Mutating a minibinder against a Bacillota HNH endonuclease

The target was an HNH endonuclease from Bacillota.

Target sequence: MAKADLDGVRIIKKKYASKTYELSGDLAKKYPDGVKFSEEGFPNFEPYSIKKVTVNNLEGDAYYDFIKANEAPGFSSTPKGYTWHHVEDGRTLILVPSDLHGEIRHTGGASLIRKGIRP

Starting binder: MRRSIDDQVIDQARDELENIERYFERYVEDLTPEDREDVKQTLETYITHIERYLDRRGVSRTARRTLEEIKRRFRYYVRRLEEIDERERQ

Predicted complex (target, then binder):
């Protein structure tokens, strides 16, 4: 099995290291505590996790890693409204709200400032 | 009853596309050049994941057609970012 390239599936935002990303609008009502980032810049989605799995030999291929993650709890597909997040340890996936995950994955610095996160 | 692998992949790709579409709707006017580069890299990653899946054996003709359409939608957003970059250079 080829060595996985996990950089393509992990989220890292070094600009937000040790900071909390605060959401706005309707997302702030759903997720009032926001998302804390580690000092390395990894988002900590653990407080929002509804399932955690450890996957041997993650491939770094998002689709096949998600399929492997679904097998452990016996899911026929990823539950609607949720997505698997690759934890930075390279072995763990956690199931988290898709709208929250997408907001963090795509967010740049200017968007965070406009969302109320002050420089 | 397990859904097919093709169907699970399509569901994931659609979810990623929906998240991108919401992101553009909300933020595209306000993206800095750095933000646009970050989003472009994420889009290229999504495209790469689809291309790798399509290179595998056993992908149905219907799933291939659907994933190619989703890939074209990701490429549309890459081009939108490139067009903004080009205009700002003038």
């Amino acid at each position: 099995m080829a060595k996985a390239d996990l950089d393509g599936v992990r989220i890292i935002k070094k600009k937000y290291a040790s900071k909390t990303y605060e959401l706005s609008g309707d997302l702030a009502k759903k997720y009032p505590d926001g998302v804390k980032f580690s000092e390395e810049g990894f988002p900590n989605f653990e407080p929002y996790s509804i399932k955690k799995v450890t996957v041997n030999n993650l491939e770094g291929d998002a689709y096949y890693d998600f399929i492997k993650a679904n097998e452990a709890p016996g899911f026929s597909s990823t539950p609607k409204g949720y997505t698997w997040h690759h934890v930075e340890d390279g072995r763990t996936l956690i199931l988290v709200p898709s709208d929250l995950h997408g907001e963090i994955r795509h967010t740049g610095g200017a968007s965070l400032i406009r969302k109320g996160i002050r420089p | 009853m397990r859904r097919s692998i093709d169907d699970q992949v399509i569901d994931q790709a659609r979810d990623e596309l929906e998240n991108i579409e919401r992101y553009f709707e909300r933020y595209v006017e306000d993206l800095t050049p750095e933000d646009r580069e970050d989003v472009k890299q994420t889009l290229e990653t999504y495209i790469t994941h689809i291309e790798r899946y399509l290179d595998r054996r056993g992908v149905s003709r219907t799933a291939r057609r659907t994933l190619e359409e989703i890939k074209r939608r990701f490429r549309y957003y890459v081009r939108r970012l490139e067009e903004i970059d080009e205009r700002e250079r003038q």

All structures and binding outcomes here were computed, and none was checked by experiment.

The first step, M1Q with N19S, ranked better than the start and became the running best. The binder's Gln1 gained a backbone hydrogen bond to target Ser76, while the shorter Ser19 gave up asparagine's hydrogen bonds to target Ser98 and only grazed Gly102 and His106. Neither mutation could be credited separately.

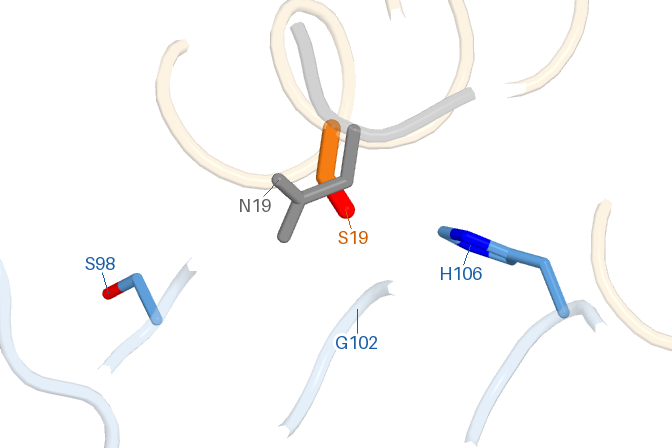
N19S near target Ser98, Gly102 and His106, with the old side chain gray, the new one orange and target residues blue. The close-ups each come from a single predicted structure, whose polar contacts are dashed; the text follows the consensus of the predictions, so the two can differ.

E16H ranked worse and was dropped. Glutamate had brushed target Tyr63, and histidine was similarly loose against Ala62, Tyr63 and Phe66. The binder's Tyr53 lost Tyr63, though other contacts formed nearby, leaving the cause unclear.

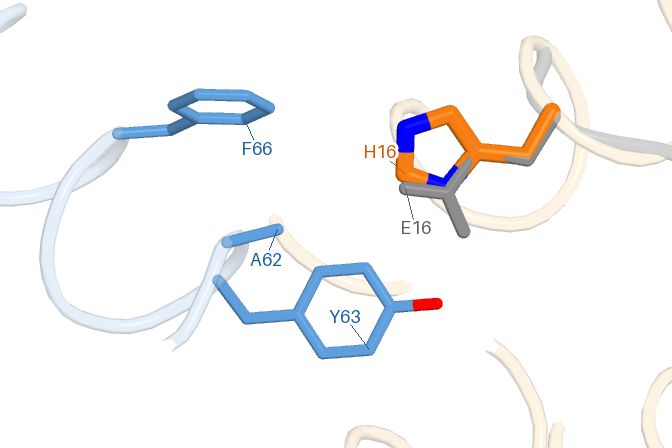
E16H beside target Ala62, Tyr63 and Phe66.

A13W with Y53F was predicted to be strongly deleterious. No reliable complex emerged. The binder's Ala13 had lain near target Tyr63, and Tyr53 against Tyr63 and Tyr64, so tryptophan's bulk or the missing hydroxyl could have disturbed this aromatic patch.

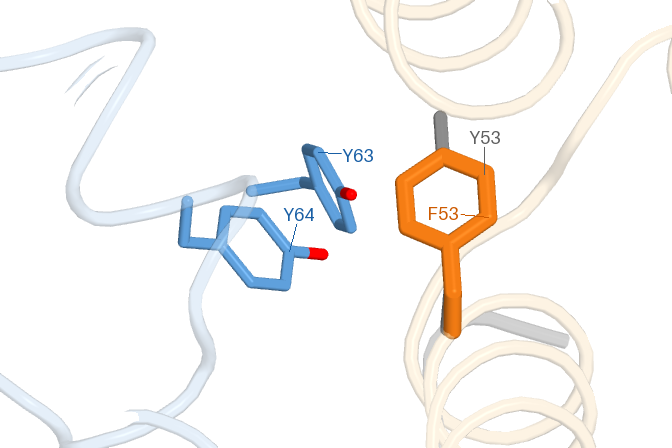
Y53F with target Tyr63 and Tyr64.

A13L with E34L ranked far worse, again without a trustworthy pose. Leucine could not keep Glu34's salt bridge to target Lys15. Both pairs that enlarged the binder's Ala13 had fared badly, suggesting limited room there.

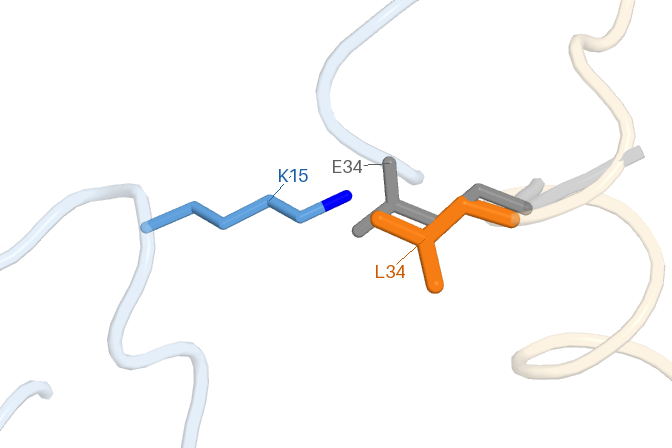
E34L, overlaid on the earlier pose, near target Lys15.

D35Y was predicted to destabilize the complex. Aspartate had hydrogen-bonded to the backbone of target Gly109 and Ala110. Tyrosine rested against Lys15, Gly108 and Gly109 without those bonds, so a small acceptor probably suited this exposed backbone better.

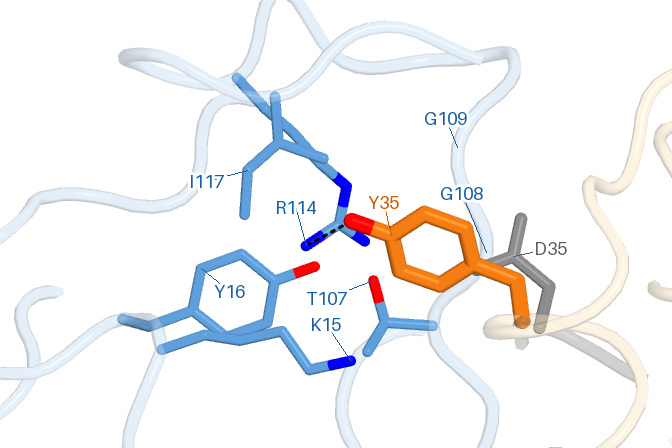
D35Y among target Lys15, Gly108 and Gly109.

E16R with R56T was expected to hurt badly, and the binder could not be placed with confidence. Its Arg56 had formed salt bridges with target Glu59 and Asp61 and leaned on Tyr64. Threonine lacked that charge and reach, although Arg16 may also have contributed.

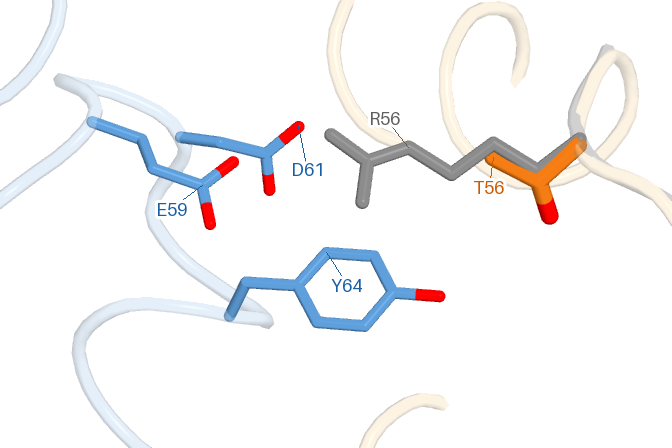
R56T, overlaid on the earlier pose, near target Glu59, Asp61 and Tyr64.

I20Q with D30Q was predicted to bind worse. Gln20 kept isoleucine's contact with target His106 and added a hydrogen bond, while Gln30 lost a faint contact with target Arg114. The binder moved and shed hydrogen bonds from Gln8 and Tyr23, perhaps outweighing the gain.

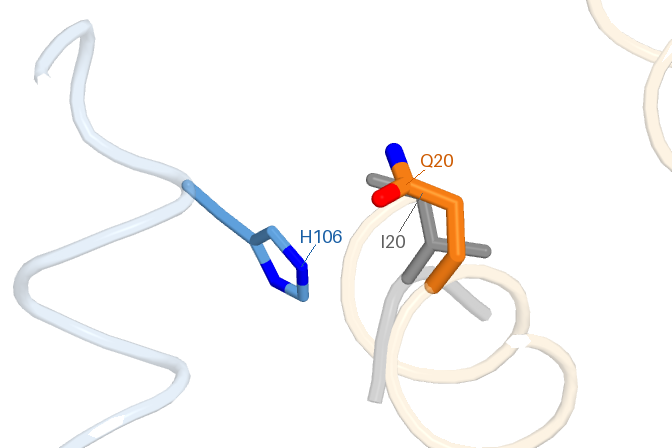
I20Q next to target His106.

I5A with S19E also ranked worse. Trimming Ile5 to alanine removed most of its hydrophobic contact with target Ile67, a plausible cost. Glu19 sat more firmly against target His106 than serine had, but made no salt bridge.

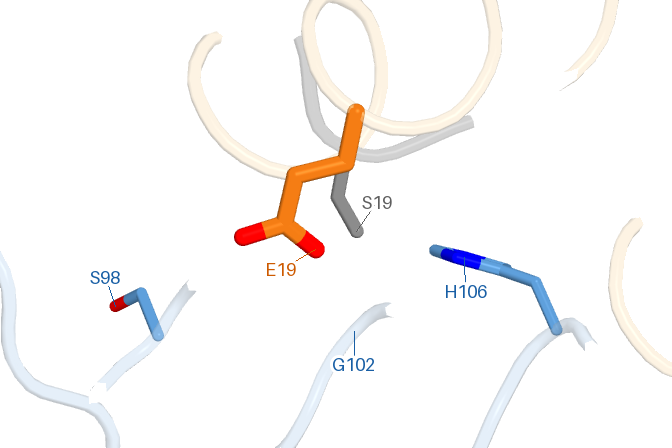
S19E near target Ser98, Gly102 and His106.

Y23Q with V39T was predicted to be deleterious. Gln23 preserved tyrosine's hydrogen bond to the backbone of target His106 but lost Thr107, and Thr39 lost valine's slight contact with His106. Keeping that bond was apparently not enough.

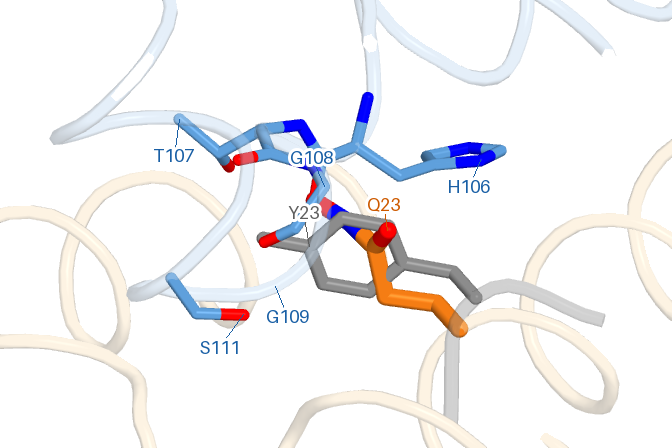
Y23Q beside target His106 and Thr107.

Y23F with E34I was predicted to be neutral and was not kept. Phe23 still lay against target His106 and Thr107 without the hydrogen bond, and Ile34 abandoned the salt bridge to target Lys15. Neither polar contact seemed essential, which cast more suspicion on A13L in the earlier E34L pair.

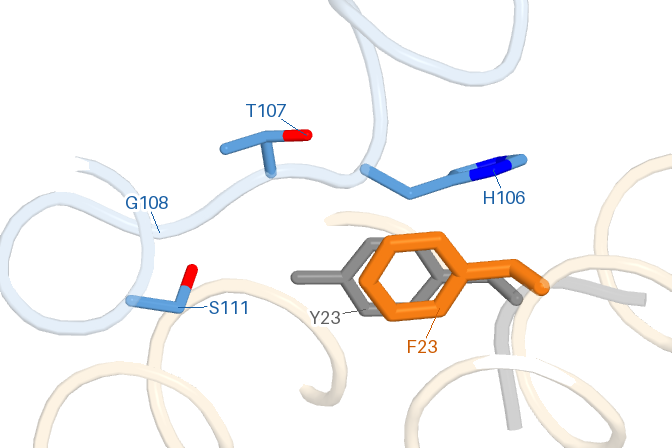
Y23F against target His106 and Thr107.

V39T alone ranked about the same, leaving the running best unchanged. The residue's glancing contact moved from target His106 to Arg105 as the binder repositioned. This pointed toward Y23Q, or the combination, as the earlier liability.

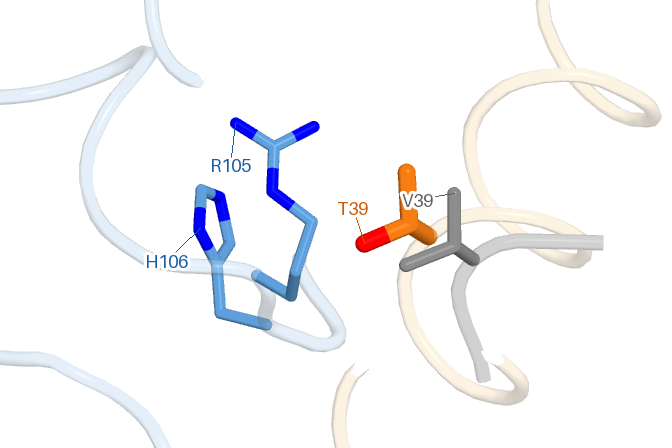
V39T near target Arg105 and His106.

Y23G with Y27H made no clear difference to the ranking and was set aside. Gly23 lost all steady target contact. His27 retained tyrosine's hydrogen bond to target Glu103 and touched Thr107 instead of Lys115. A ring at binder position 23 was thus dispensable here, unless histidine was compensating.

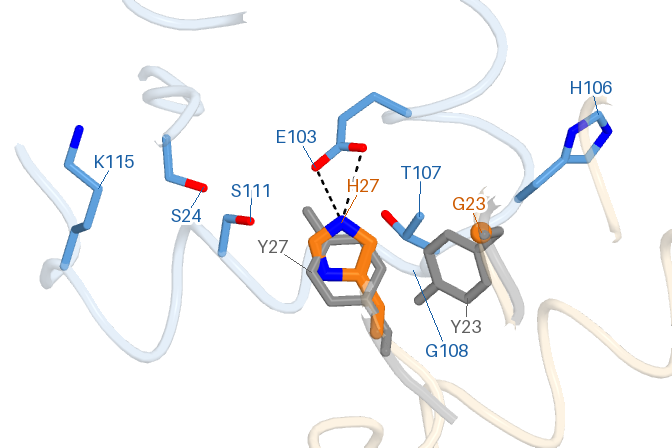
Y23G and Y27H near target Glu103, His106, Thr107 and Lys115.

S19Y with R26F was expected to hurt. Tyr19 pressed against target Gly102 and His106, which serine had only skimmed, and Phe26 lost arginine's light contacts with target Ser24, Leu27 and Glu103. The binder shifted and its Tyr23 left His106 and Thr107, possibly because the new ring crowded it.

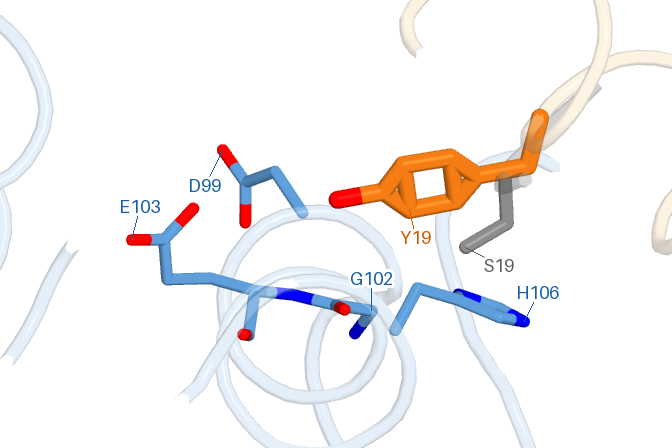
S19Y beside target Gly102 and His106.

E16H with Y27H ranked far better and became the running best. In a rearranged pose, His16 settled against target Ala62 and Tyr63, and His27 kept the hydrogen bond to Glu103 while releasing Lys115. The binder's Ala13 now met Tyr63, and its Tyr23 met Glu103 and Arg105. Since E16H alone had ranked worse and Y27H had been neutral alongside Y23G, the histidines may have worked together, though Y27H was never tried alone.

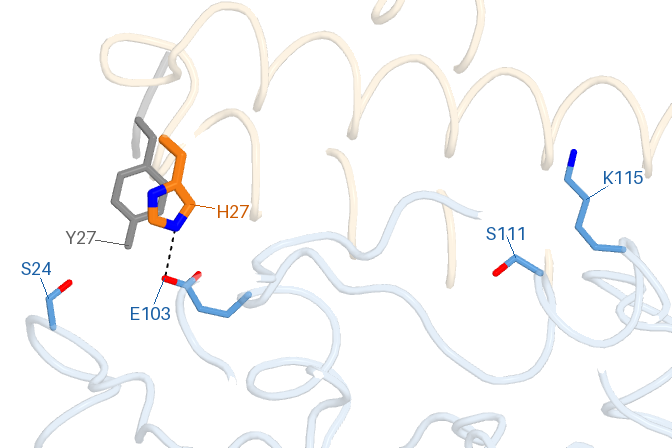
Y27H near target Glu103 and Lys115.

Q1Y with R56W was predicted to destabilize the complex severely. Tyr1, like glutamine, only brushed target Ser76. Trp56 stayed against target Tyr64 but lost arginine's hydrogen bond to it. As with R56T, removing a long cationic side chain near acidic target residues was a plausible, unisolated cause.

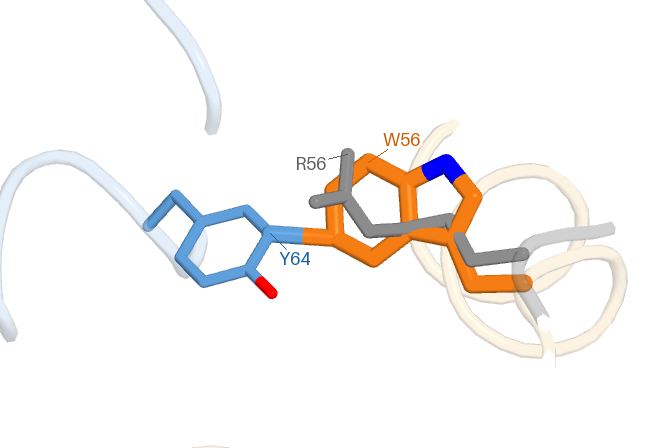
R56W against target Tyr64.

Q8I was predicted to bind worse. Glutamine had rested against target Ile67, whereas the shorter, branched isoleucine hardly reached Ile67 or Ser76. The binder's His16 also lost Ala62 and Tyr63, so reach seemed to matter more than hydrophobicity.

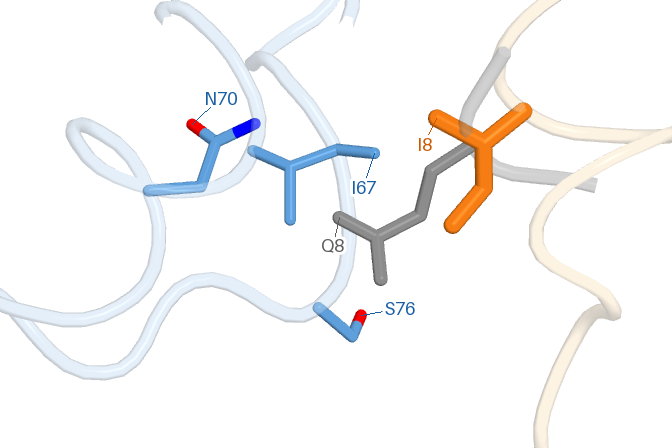
Q8I near target Ile67, Asn70 and Ser76.

T42E was predicted to be beneficial and was kept. Threonine had scarcely reached target Arg105, but glutamate's length and negative charge allowed a salt bridge, the likely source of the gain. The binder's Ser19 also gained a hydrogen bond to Arg105, and His16 one to the backbone of target Ala62.

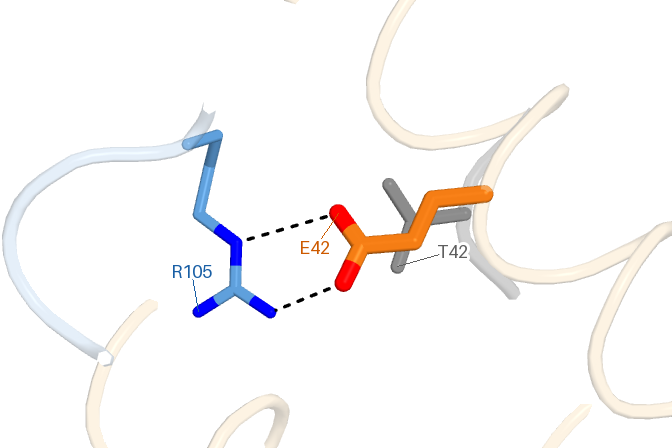
T42E with target Arg105.

The best design carried M1Q, E16H, N19S, Y27H and T42E, ranked far better than the start, and had a confidently predicted interface.

Final binder: QRRSIDDQVIDQARDHLESIERYFERHVEDLTPEDREDVKQELETYITHIERYLDRRGVSRTARRTLEEIKRRFRYYVRRLEEIDERERQ

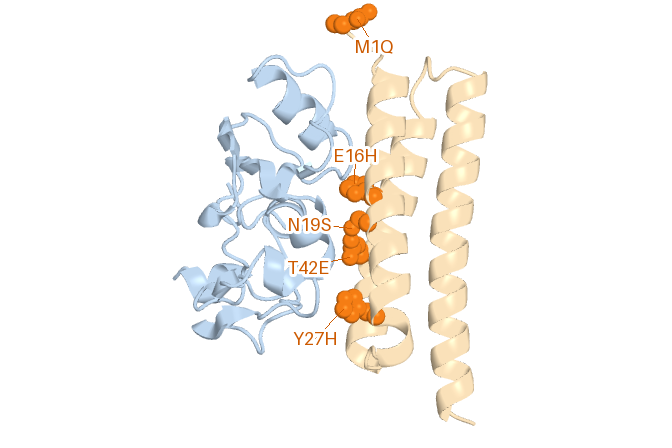
The final complex, with the target pale blue, the binder pale orange and mutated side chains as orange spheres.

Overall, the predictions favored close coverage of the target's aromatic and hydrophobic patch. Binder Val9, Gln12, Ala13, His16, His49 and Ile50 surrounded target Tyr63, while Ile5, Tyr53 and Arg56 met Tyr64 and Gln8 reached Ile67. Both of those histidines also hydrogen-bonded to the backbone of target Ala62, though His16 was favored only together with His27.

Around that patch, the models favored complementary polar groups: binder Glu42 and a small Ser19 for target Arg105, Arg26 and His27 for target Glu103, Glu34 and Asp38 for target Arg10, and Arg52 for target Asp61. Of these, only Glu42 had its predicted benefit isolated.

The predictions argued against tyrosine at binder position 35 and isoleucine at 8. On the weaker evidence of paired mutations, they also disfavored enlarging Ala13 or Ser19, shortening Ile5 and replacing Arg56.